# Substitutions in an antibody Fv against a bacterial MazG-like protein

The starting design is a 226-residue antibody Fv modelled against a largely helical surface of its target, a bacterial NTP pyrophosphohydrolase MazG-like domain-containing protein. All structures here are computer-generated, and all effects on binding are predicted from them rather than measured.

Target sequence: MDFQTIVTKAVGIRNKYSELEKKKYGKEWTKEQVMEGFVGDVGDLMKLVMSKSGIRNIDNVDEKLAHELSDCFWCVIVLAQKYGVNLEEAFMKSMEELEKRIAVETTA

Starting design: VH: QVQLQQSGTELVMPGASVKMSCKASGYTFAHDYSHWVKQRPGQGLEWIGSIIIGDGEASHNEKFKGKATLTVDESSSTAYMQLSSLTSEDSAVYFCSRERPAKDAMEYWGQGTSVTVSS VL: DIVLTQSPAILSVSPGERVSFSCRASQNVDNLLHWYQQRTNESPRLIIKYVSRSESGIPSRFSGSGSGTDFTLSINSVESEDIADYYCQQAYELPETFGGGTKLELK

Structure prediction before any mutation:
Amino acid sequence: MDFQTIVTKAVGIRNKYSELEKKKYGKEWTKEQVMEGFVGDVGDLMKLVMSKSGIRNIDNVDEKLAHELSDCFWCVIVLAQKYGVNLEEAFMKSMEELEKRIAVETTA
Amino acid sequence: QVQLQQSGTELVMPGASVKMSCKASGYTFAHDYSHWVKQRPGQGLEWIGSIIIGDGEASHNEKFKGKATLTVDESSSTAYMQLSSLTSEDSAVYFCSRERPAKDAMEYWGQGTSVTVSS
Amino acid sequence: DIVLTQSPAILSVSPGERVSFSCRASQNVDNLLHWYQQRTNESPRLIIKYVSRSESGIPSRFSGSGSGTDFTLSINSVESEDIADYYCQQAYELPETFGGGTKLELK
């Protein structure tokens, strides 16, 4: 499965939720609301990470962690789409820049 | 983590109005939904309405239009509900709850405000 | 308005027994169905959202299933701390509505 297929699935799910929001509220969630939801998901992820390290006790932590990581991934994809960012391209460019920086630091 | 603190118990006469508050502390968002839920003694939960903290857009259960008025103070992250023309049917515990943006679930709940309408 | 019908009204069980709570919606609510626990003199607490997704801090003995109009909350081994009222709630359309509740009590 390539990255574009993943993006298409993620955006498709967002579009289905947008139709429900329009039906319920008369408008879809804004990108600011999606961002606020993402920050909340990161907070939930933090609790699960702490449980894996023994700081908190949470039942079914592995299953919950997988779901929360997936939710965070979905949020990033949706935000990129809403801001007109080609996420794969931006990621690859970022990684290439990091590889060059690391190569310089390790050859010094 | 959000904590919701509701205003105290109200003992009021029929025909009066009461305004109760629900203040959030902790990390909150401008587009949180503040929900209000009624529970009469020994009965279930009934949704009154909701309001967005950051813009004051409210949605009411039709049953409570004219009875309940929802307002907010964004700067203090406080939601308010005013009940008017009180009758014995309005005697209940009133809960506030918060739904974080994009979650559709009432994740955080206040401790409840008890309203007793007596003669 | 979407009516949620919970059955039975009262469940009486012994500790360690498996119990199931039924919630039936008057129309399709997709997966926008949530479950709340309310102990005596306490506020409701969200325990399961989107039919089957447990909140952090909720014991693994709680699970949810179903789709569309027919939903179930299960506790696979009841403990004394589980004694409470349980409510389903739909967030599919306004007004949001709750079921009438099911009281779980010990025999």

Binder residues carry the prefix H: (heavy chain) or L: (light chain), and target residues carry none. Numbering is sequential along each chain.

In the heavy chain, CDR-H1 lies against Q33, E36 and V39, while CDR-H3 covers W29 and forms salt bridges with D41 and D44. In the light chain, CDR-L2 reaches K64 and D71, and CDR-L3 meets L20, K23, K24 and Y25. Each variant is built on and compared with the baseline, the best design so far.

## 1. H:Y27G

H:Y27G counts as a loss for predicted binding. The CDR-H1 tyrosine only grazes V39, yet with glycine the Fv has no reliable placement on the target. So small a contact hardly explains the result, and the ring may instead support a loop that glycine leaves too flexible.

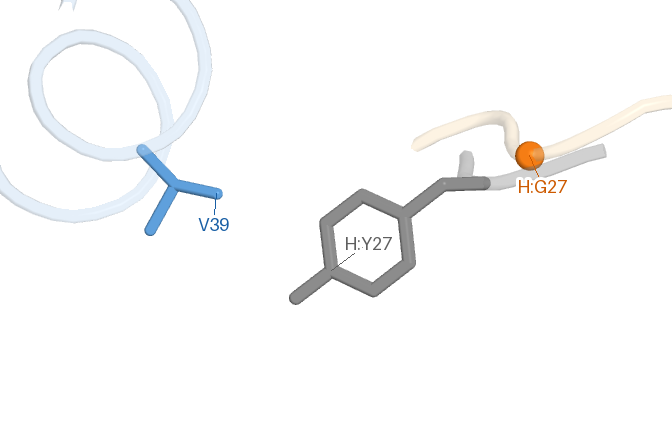
H:Y27G beside target V39, with the old side chain in gray, the new residue in orange and the target in blue. These views use one predicted model apiece and draw its polar contacts as dashes; the text counts only contacts that most of the models share.

## 2. L:E55Y

Predicted affinity falls with L:E55Y. The CDR-L2 glutamate hydrogen-bonds to K64 through its backbone, and the variant's binding mode is uncertain. Tyrosine could make the same backbone bond, so the cost may come from added bulk or from losing a negative charge near the lysine.

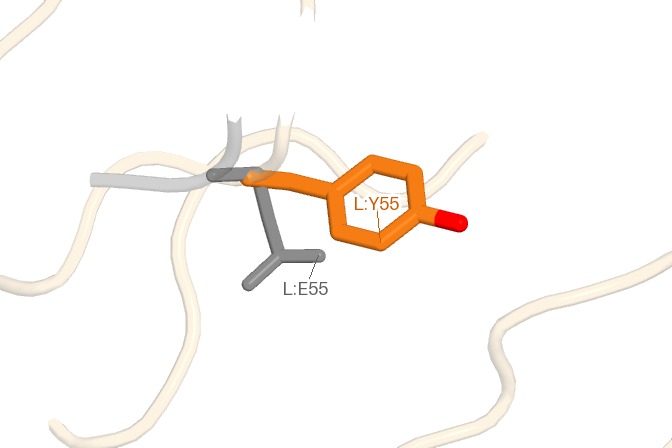
L:E55Y, with no target residue near enough to be drawn.

## 3. L:L94F

Computed binding stays about level with L:L94F, which is not kept. Leucine and phenylalanine both rest against K24 and Y25 from CDR-L3, and the larger ring finds no new partner.

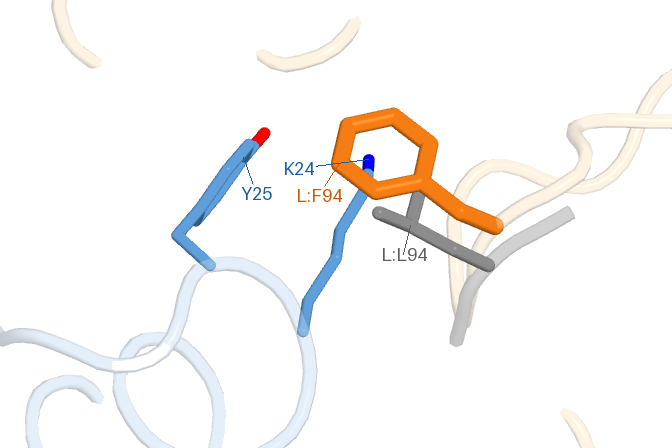
L:L94F beside target K24 and Y25.

## 4. H:F29Y

With H:F29Y, the binder's modelled hold on the target loosens. The CDR-H1 phenylalanine lies against E36 and V39, whereas the tyrosine variant cannot be placed with confidence. The only addition is a hydroxyl, which may crowd the helix or be buried without a hydrogen-bond partner.

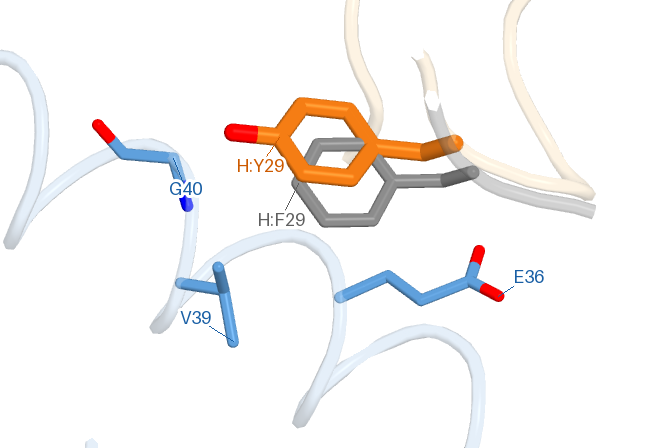
H:F29Y beside target E36, V39 and G40.

## 5. H:K103R + L:L32F + L:R53Q

H:K103R + L:L32F + L:R53Q is expected to weaken binding. In the baseline, H:K103 forms a salt bridge with D41, L:R53 forms another with D71, and L:L32 brushes L20. The variant yields no dependable structure. Glutamine lacks the charge to pair with D71, and the other two substitutions add bulk, but their effects cannot be separated.

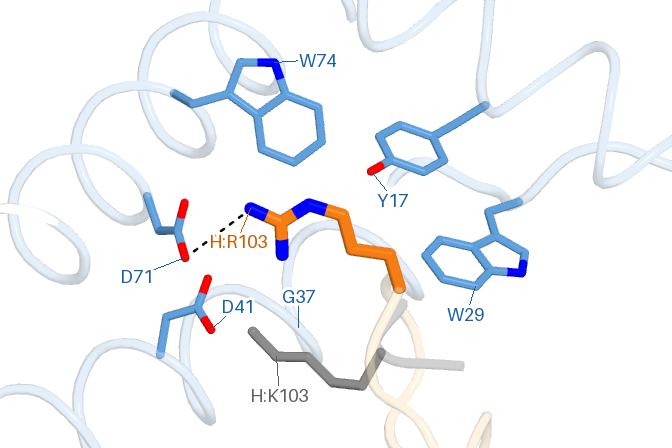
H:K103R among target residues including W29, D41, D71 and W74.

## 6. L:S56F

The L:S56F variant is predicted to bind the target better and becomes the baseline. The CDR-L2 serine only skims K47, I58 and K64, while phenylalanine settles against K47 and L48. Covering the leucine and the hydrocarbon stem of the lysine plausibly outweighs the accompanying loss of backbone hydrogen bonds from L:E55 and L:I58 to K64.

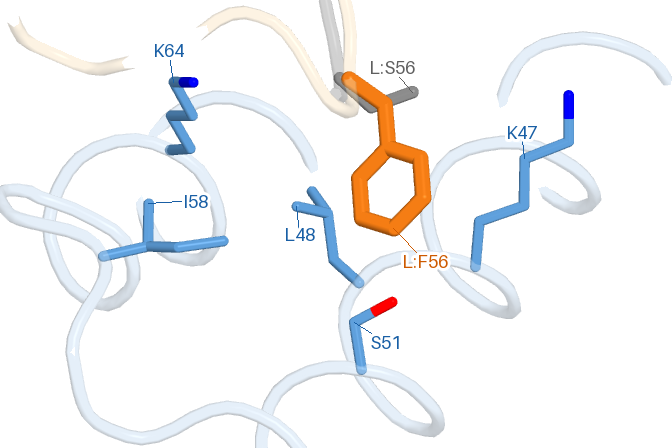
L:S56F beside target K47, L48, S51, I58 and K64.

## 7. L:Y92S + L:L94F

L:Y92S + L:L94F is a setback for predicted binding. L:Y92 contacts L20 and hydrogen-bonds to K23, but serine does neither and scarcely reaches K24. The salt bridge from H:R100 to D44 also disappears. L:L94F preserves contact with K24 and Y25 and is neutral alone in variant 3, so removal of the tyrosine is the likelier cause.

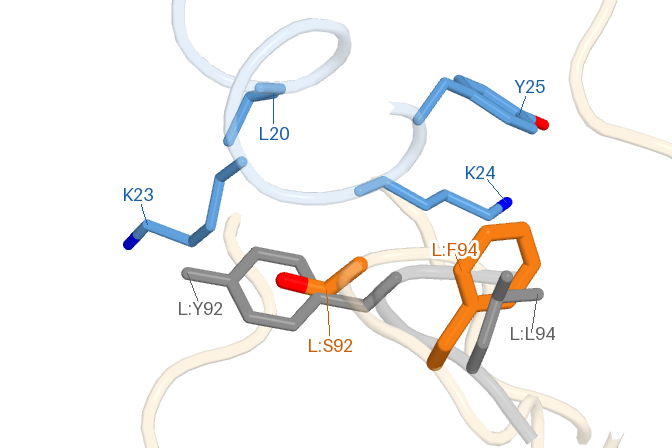
L:Y92S + L:L94F beside target L20, K23, K24 and Y25.

## 8. H:F29L + L:L94I

Predicted affinity falls sharply with H:F29L + L:L94I. The original residues lie against E36 and V39 (H:F29) and against K24 and Y25 (L:L94), and no trustworthy arrangement emerges for the variant. Both replacements remain nonpolar, which suggests that shape matters at one or both sites.

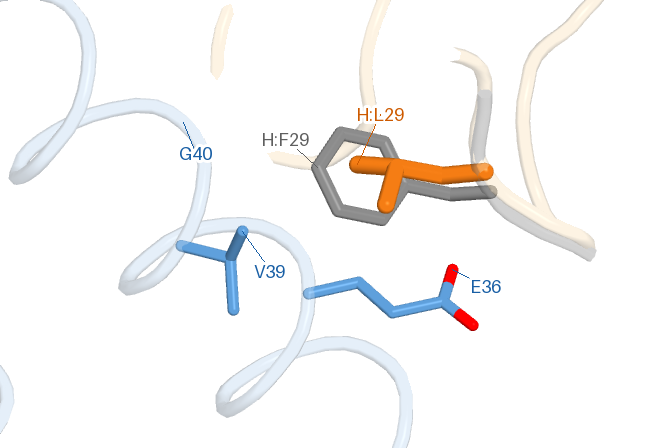
H:F29L beside target E36, V39 and G40.

## 9. H:E57T + H:P101H + L:Y92A

Computed binding drops steeply with H:E57T + H:P101H + L:Y92A. The variant removes the CDR-H2 charge that pairs with K27, the CDR-H3 proline resting on E36, and the tyrosine that meets L20 and K23. Its own contacts are unresolved. Lost charge, loop rigidity and aromatic surface could each contribute.

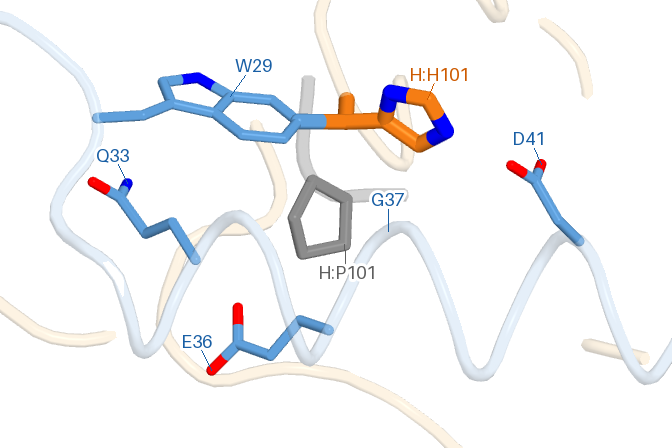
H:P101H beside target W29, Q33, E36, G37 and D41.

## 10. H:P101W + L:F56T + L:E96W

With H:P101W + L:F56T + L:E96W, the modelled hold loosens greatly, and the Fv has no well-defined position. Bulky tryptophans replace the compact proline at E36 and the glutamate that forms a salt bridge with K24. Threonine removes the ring that covers K47 and L48. Any of the three could be costly.

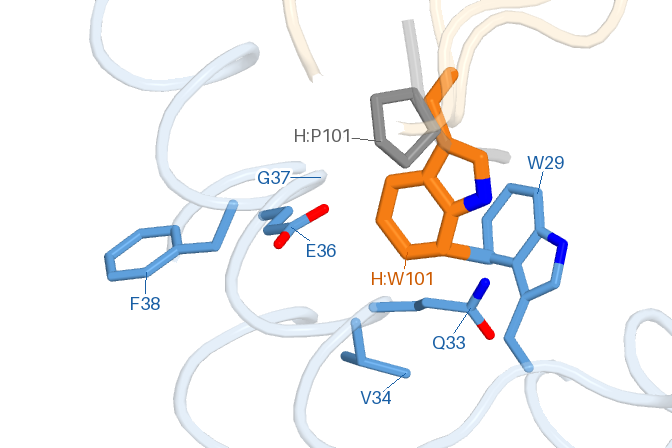
H:P101W among target residues including W29, Q33, E36 and G37.

## 11. H:F29G + H:A102S + L:F56P

H:F29G + H:A102S + L:F56P is expected to weaken binding severely. It strips away the rings that meet E36 and V39 (H:F29) and K47 and L48 (L:F56), and makes the residue beside W29 polar. No convincing complex results. Glycine and proline may also distort their loops, so no single cause stands out.

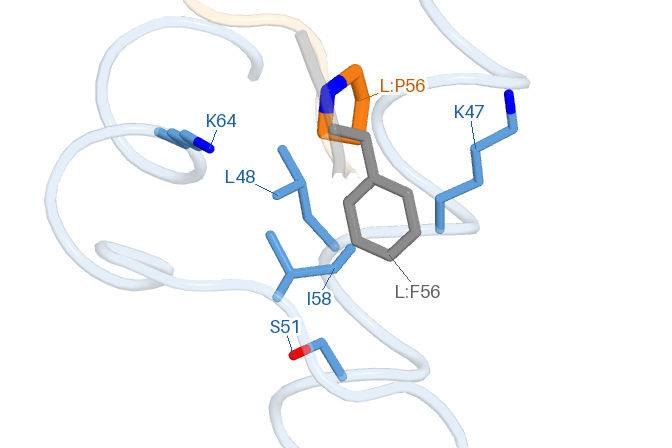
L:F56P beside target K47, L48, S51, I58 and K64.

## 12. H:A102M

The H:A102M variant is predicted to bind better and is carried forward. Alanine in this CDR-H3 position contacts only W29, whereas methionine also reaches Q33, V34 and W74. Its long, flexible side chain appears to fill a largely nonpolar recess that alanine leaves open.

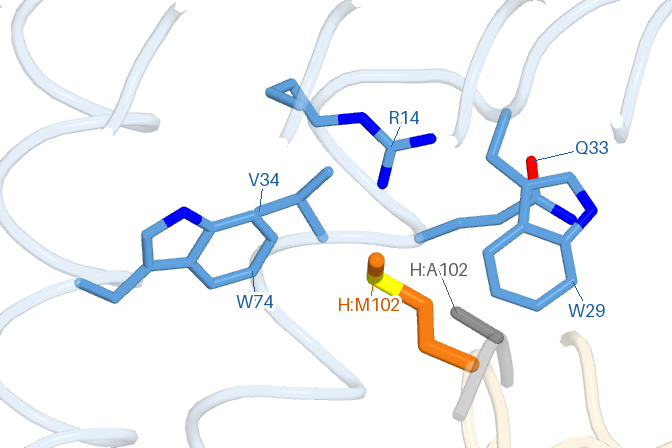
H:A102M among target R14, W29, Q33, V34 and W74.

## 13. H:E99Q + L:Y92F

H:E99Q + L:Y92F counts as a gain for predicted binding, and both substitutions enter the baseline. H:E99 has no consistent target contact, while glutamine lightly touches Y25 and W29. L:F92 stays against L20 but gives up the hydrogen bond to K23. These contacts do not explain the gain, although removing a charge from CDR-H3 may suit the acidic surface that the loop faces.

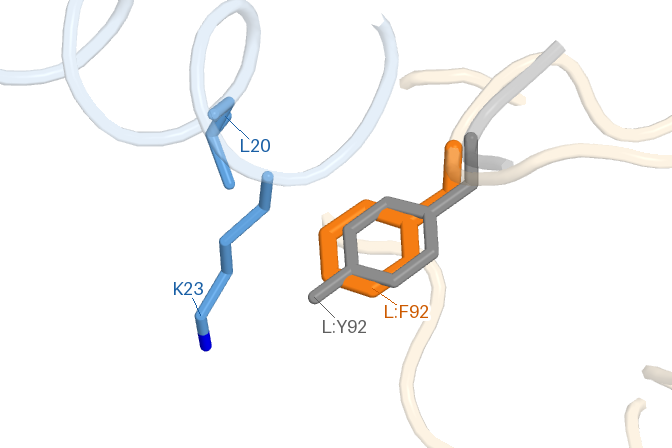
L:Y92F beside target L20 and K23.

## 14. L:R53L + L:S54D

Predicted affinity is far lower with L:R53L + L:S54D. In the baseline, L:R53 lies against H67, hydrogen-bonds to it and forms a salt bridge with D71, while L:S54 hydrogen-bonds to K64. Leucine retains only the packing against H67, and aspartate merely grazes N60 and K64. The lost polar bonds probably outweigh a new contact between H:R100 and G40.

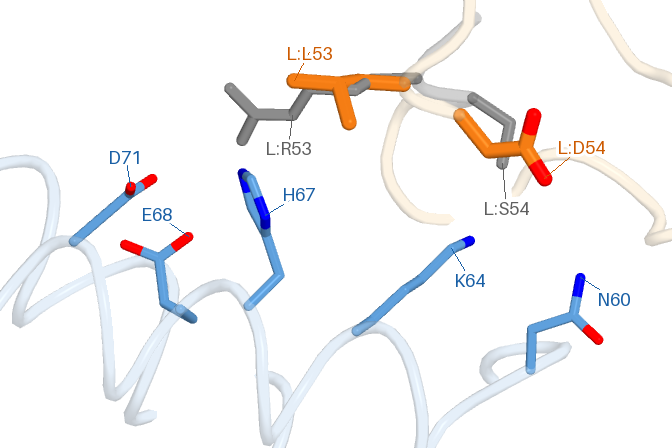
L:R53L + L:S54D beside target N60, K64, H67, E68 and D71.

## 15. H:Y33P

Computed binding goes down with H:Y33P. The CDR-H1 tyrosine rests on Y25 and hydrogen-bonds to W29, whereas proline only leans on W29. Elsewhere, H:F29 loses contact with G40, H:A30 its backbone bond to E36, and H:E57 its salt bridge with K27. New salt bridges (H:D55 to K27, H:D104 to K24) and contact between H:R100 and G40 do not compensate. Such widespread changes suggest that proline shifts how the heavy chain sits.

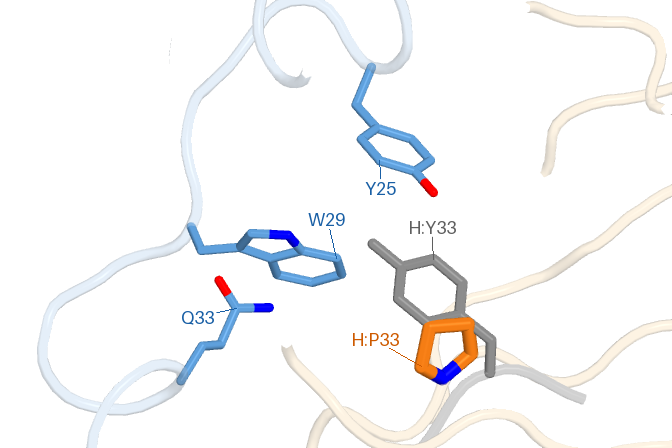
H:Y33P beside target Y25, W29 and Q33.

## 16. L:L94H

With L:L94H, the modelled hold is essentially unchanged, and leucine stays in the baseline. Histidine meets K24 and Y25 just as leucine and phenylalanine do, so this site seems to tolerate some polarity.

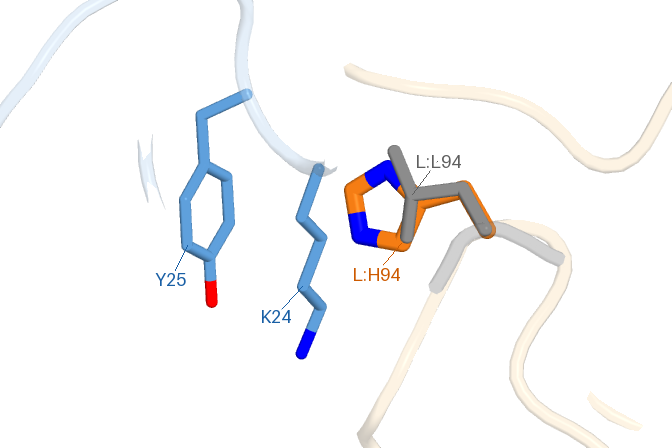
L:L94H beside target K24 and Y25.

## 17. H:D104T + L:N31D + L:F92Y

H:D104T + L:N31D + L:F92Y is expected to improve binding, and all three are kept. Before and after, H:104 only brushes W29, L:31 only brushes Y17, and the ring at L:92 lies on L20. The restored tyrosine does not regain its bond to K23, and H:E107 comes close to the like-charged D44. The contacts therefore leave the improvement unexplained.

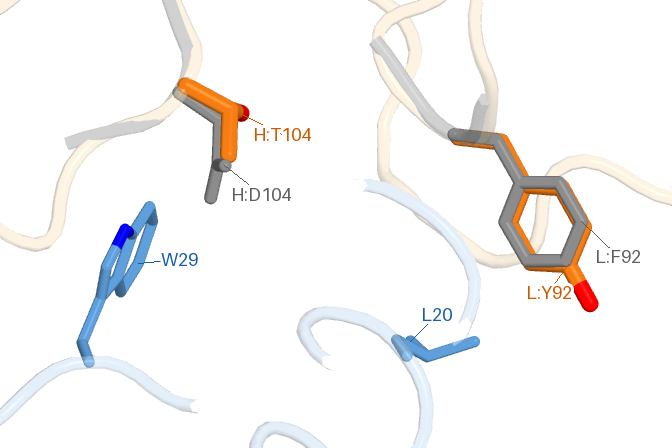
H:D104T + L:F92Y with target L20 and W29.

## 18. L:E93F

The L:E93F variant is predicted to bind about as well as the baseline and is not adopted. The CDR-L3 glutamate makes marginal contact with K24, while phenylalanine lies against K23. Packing on a flexible lysine may bury too little surface to matter.

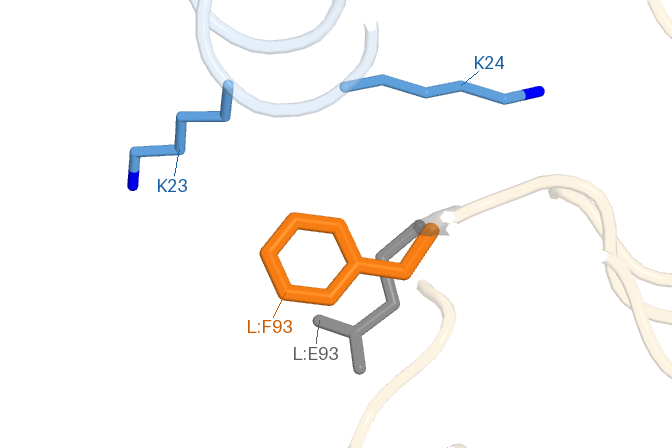
L:E93F beside target K23 and K24.

## Final design

The best design is variant 17, whose predicted binding is far better than that of the starting design and whose interface is modelled with confidence. It carries H:E99Q + H:A102M + H:D104T + L:N31D + L:S56F, with L:92 back at its original tyrosine.

Final sequence: VH: QVQLQQSGTELVMPGASVKMSCKASGYTFAHDYSHWVKQRPGQGLEWIGSIIIGDGEASHNEKFKGKATLTVDESSSTAYMQLSSLTSEDSAVYFCSRQRPMKTAMEYWGQGTSVTVSS VL: DIVLTQSPAILSVSPGERVSFSCRASQNVDDLLHWYQQRTNESPRLIIKYVSRSEFGIPSRFSGSGSGTDFTLSINSVESEDIADYYCQQAYELPETFGGGTKLELK

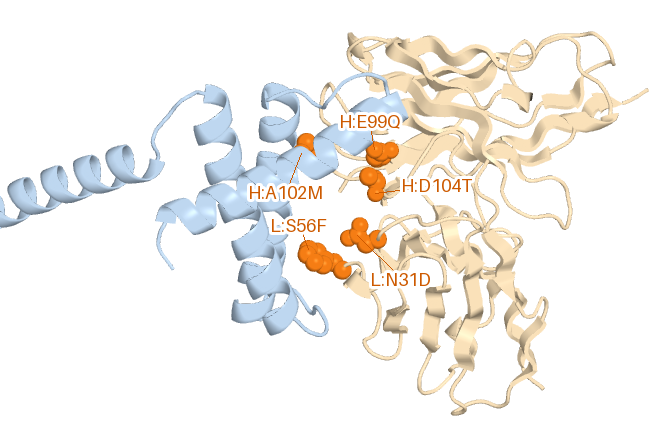
The final complex, with the target in pale blue, the binder in pale orange and side chains that differ from the start as orange spheres.

## What the target wants from a binder

The predictions most clearly favor large nonpolar side chains where small ones fall short of the target: phenylalanine at L:56 against K47 and L48, and methionine at H:102 among W29, V34 and W74. They also favor keeping the CDR-H1 aromatics H:Y27, H:F29 and H:Y33, and a tyrosine or phenylalanine at L:92 over L20. L:94 accepts leucine, phenylalanine or histidine about equally. H:E99Q, H:D104T and L:N31D are supported only in combination with other substitutions.

Around this packing, the favored design matches the target's charges: H:R100 with D44, H:K103 with D41, H:E57 with K27 and L:E96 with K24. L:R53 and L:S54 supply hydrogen bonds to H67 and K64, although the salt bridge with D71 is absent from the final model. None of these polar positions is tested alone.

The predictions disfavor glycine at H:27, proline at H:33, and tyrosine at H:29 or L:55. Combinations that replace H:F29, H:P101, L:R53 or L:F56, or remove the ring at L:92, are also predicted to bind worse and are best avoided.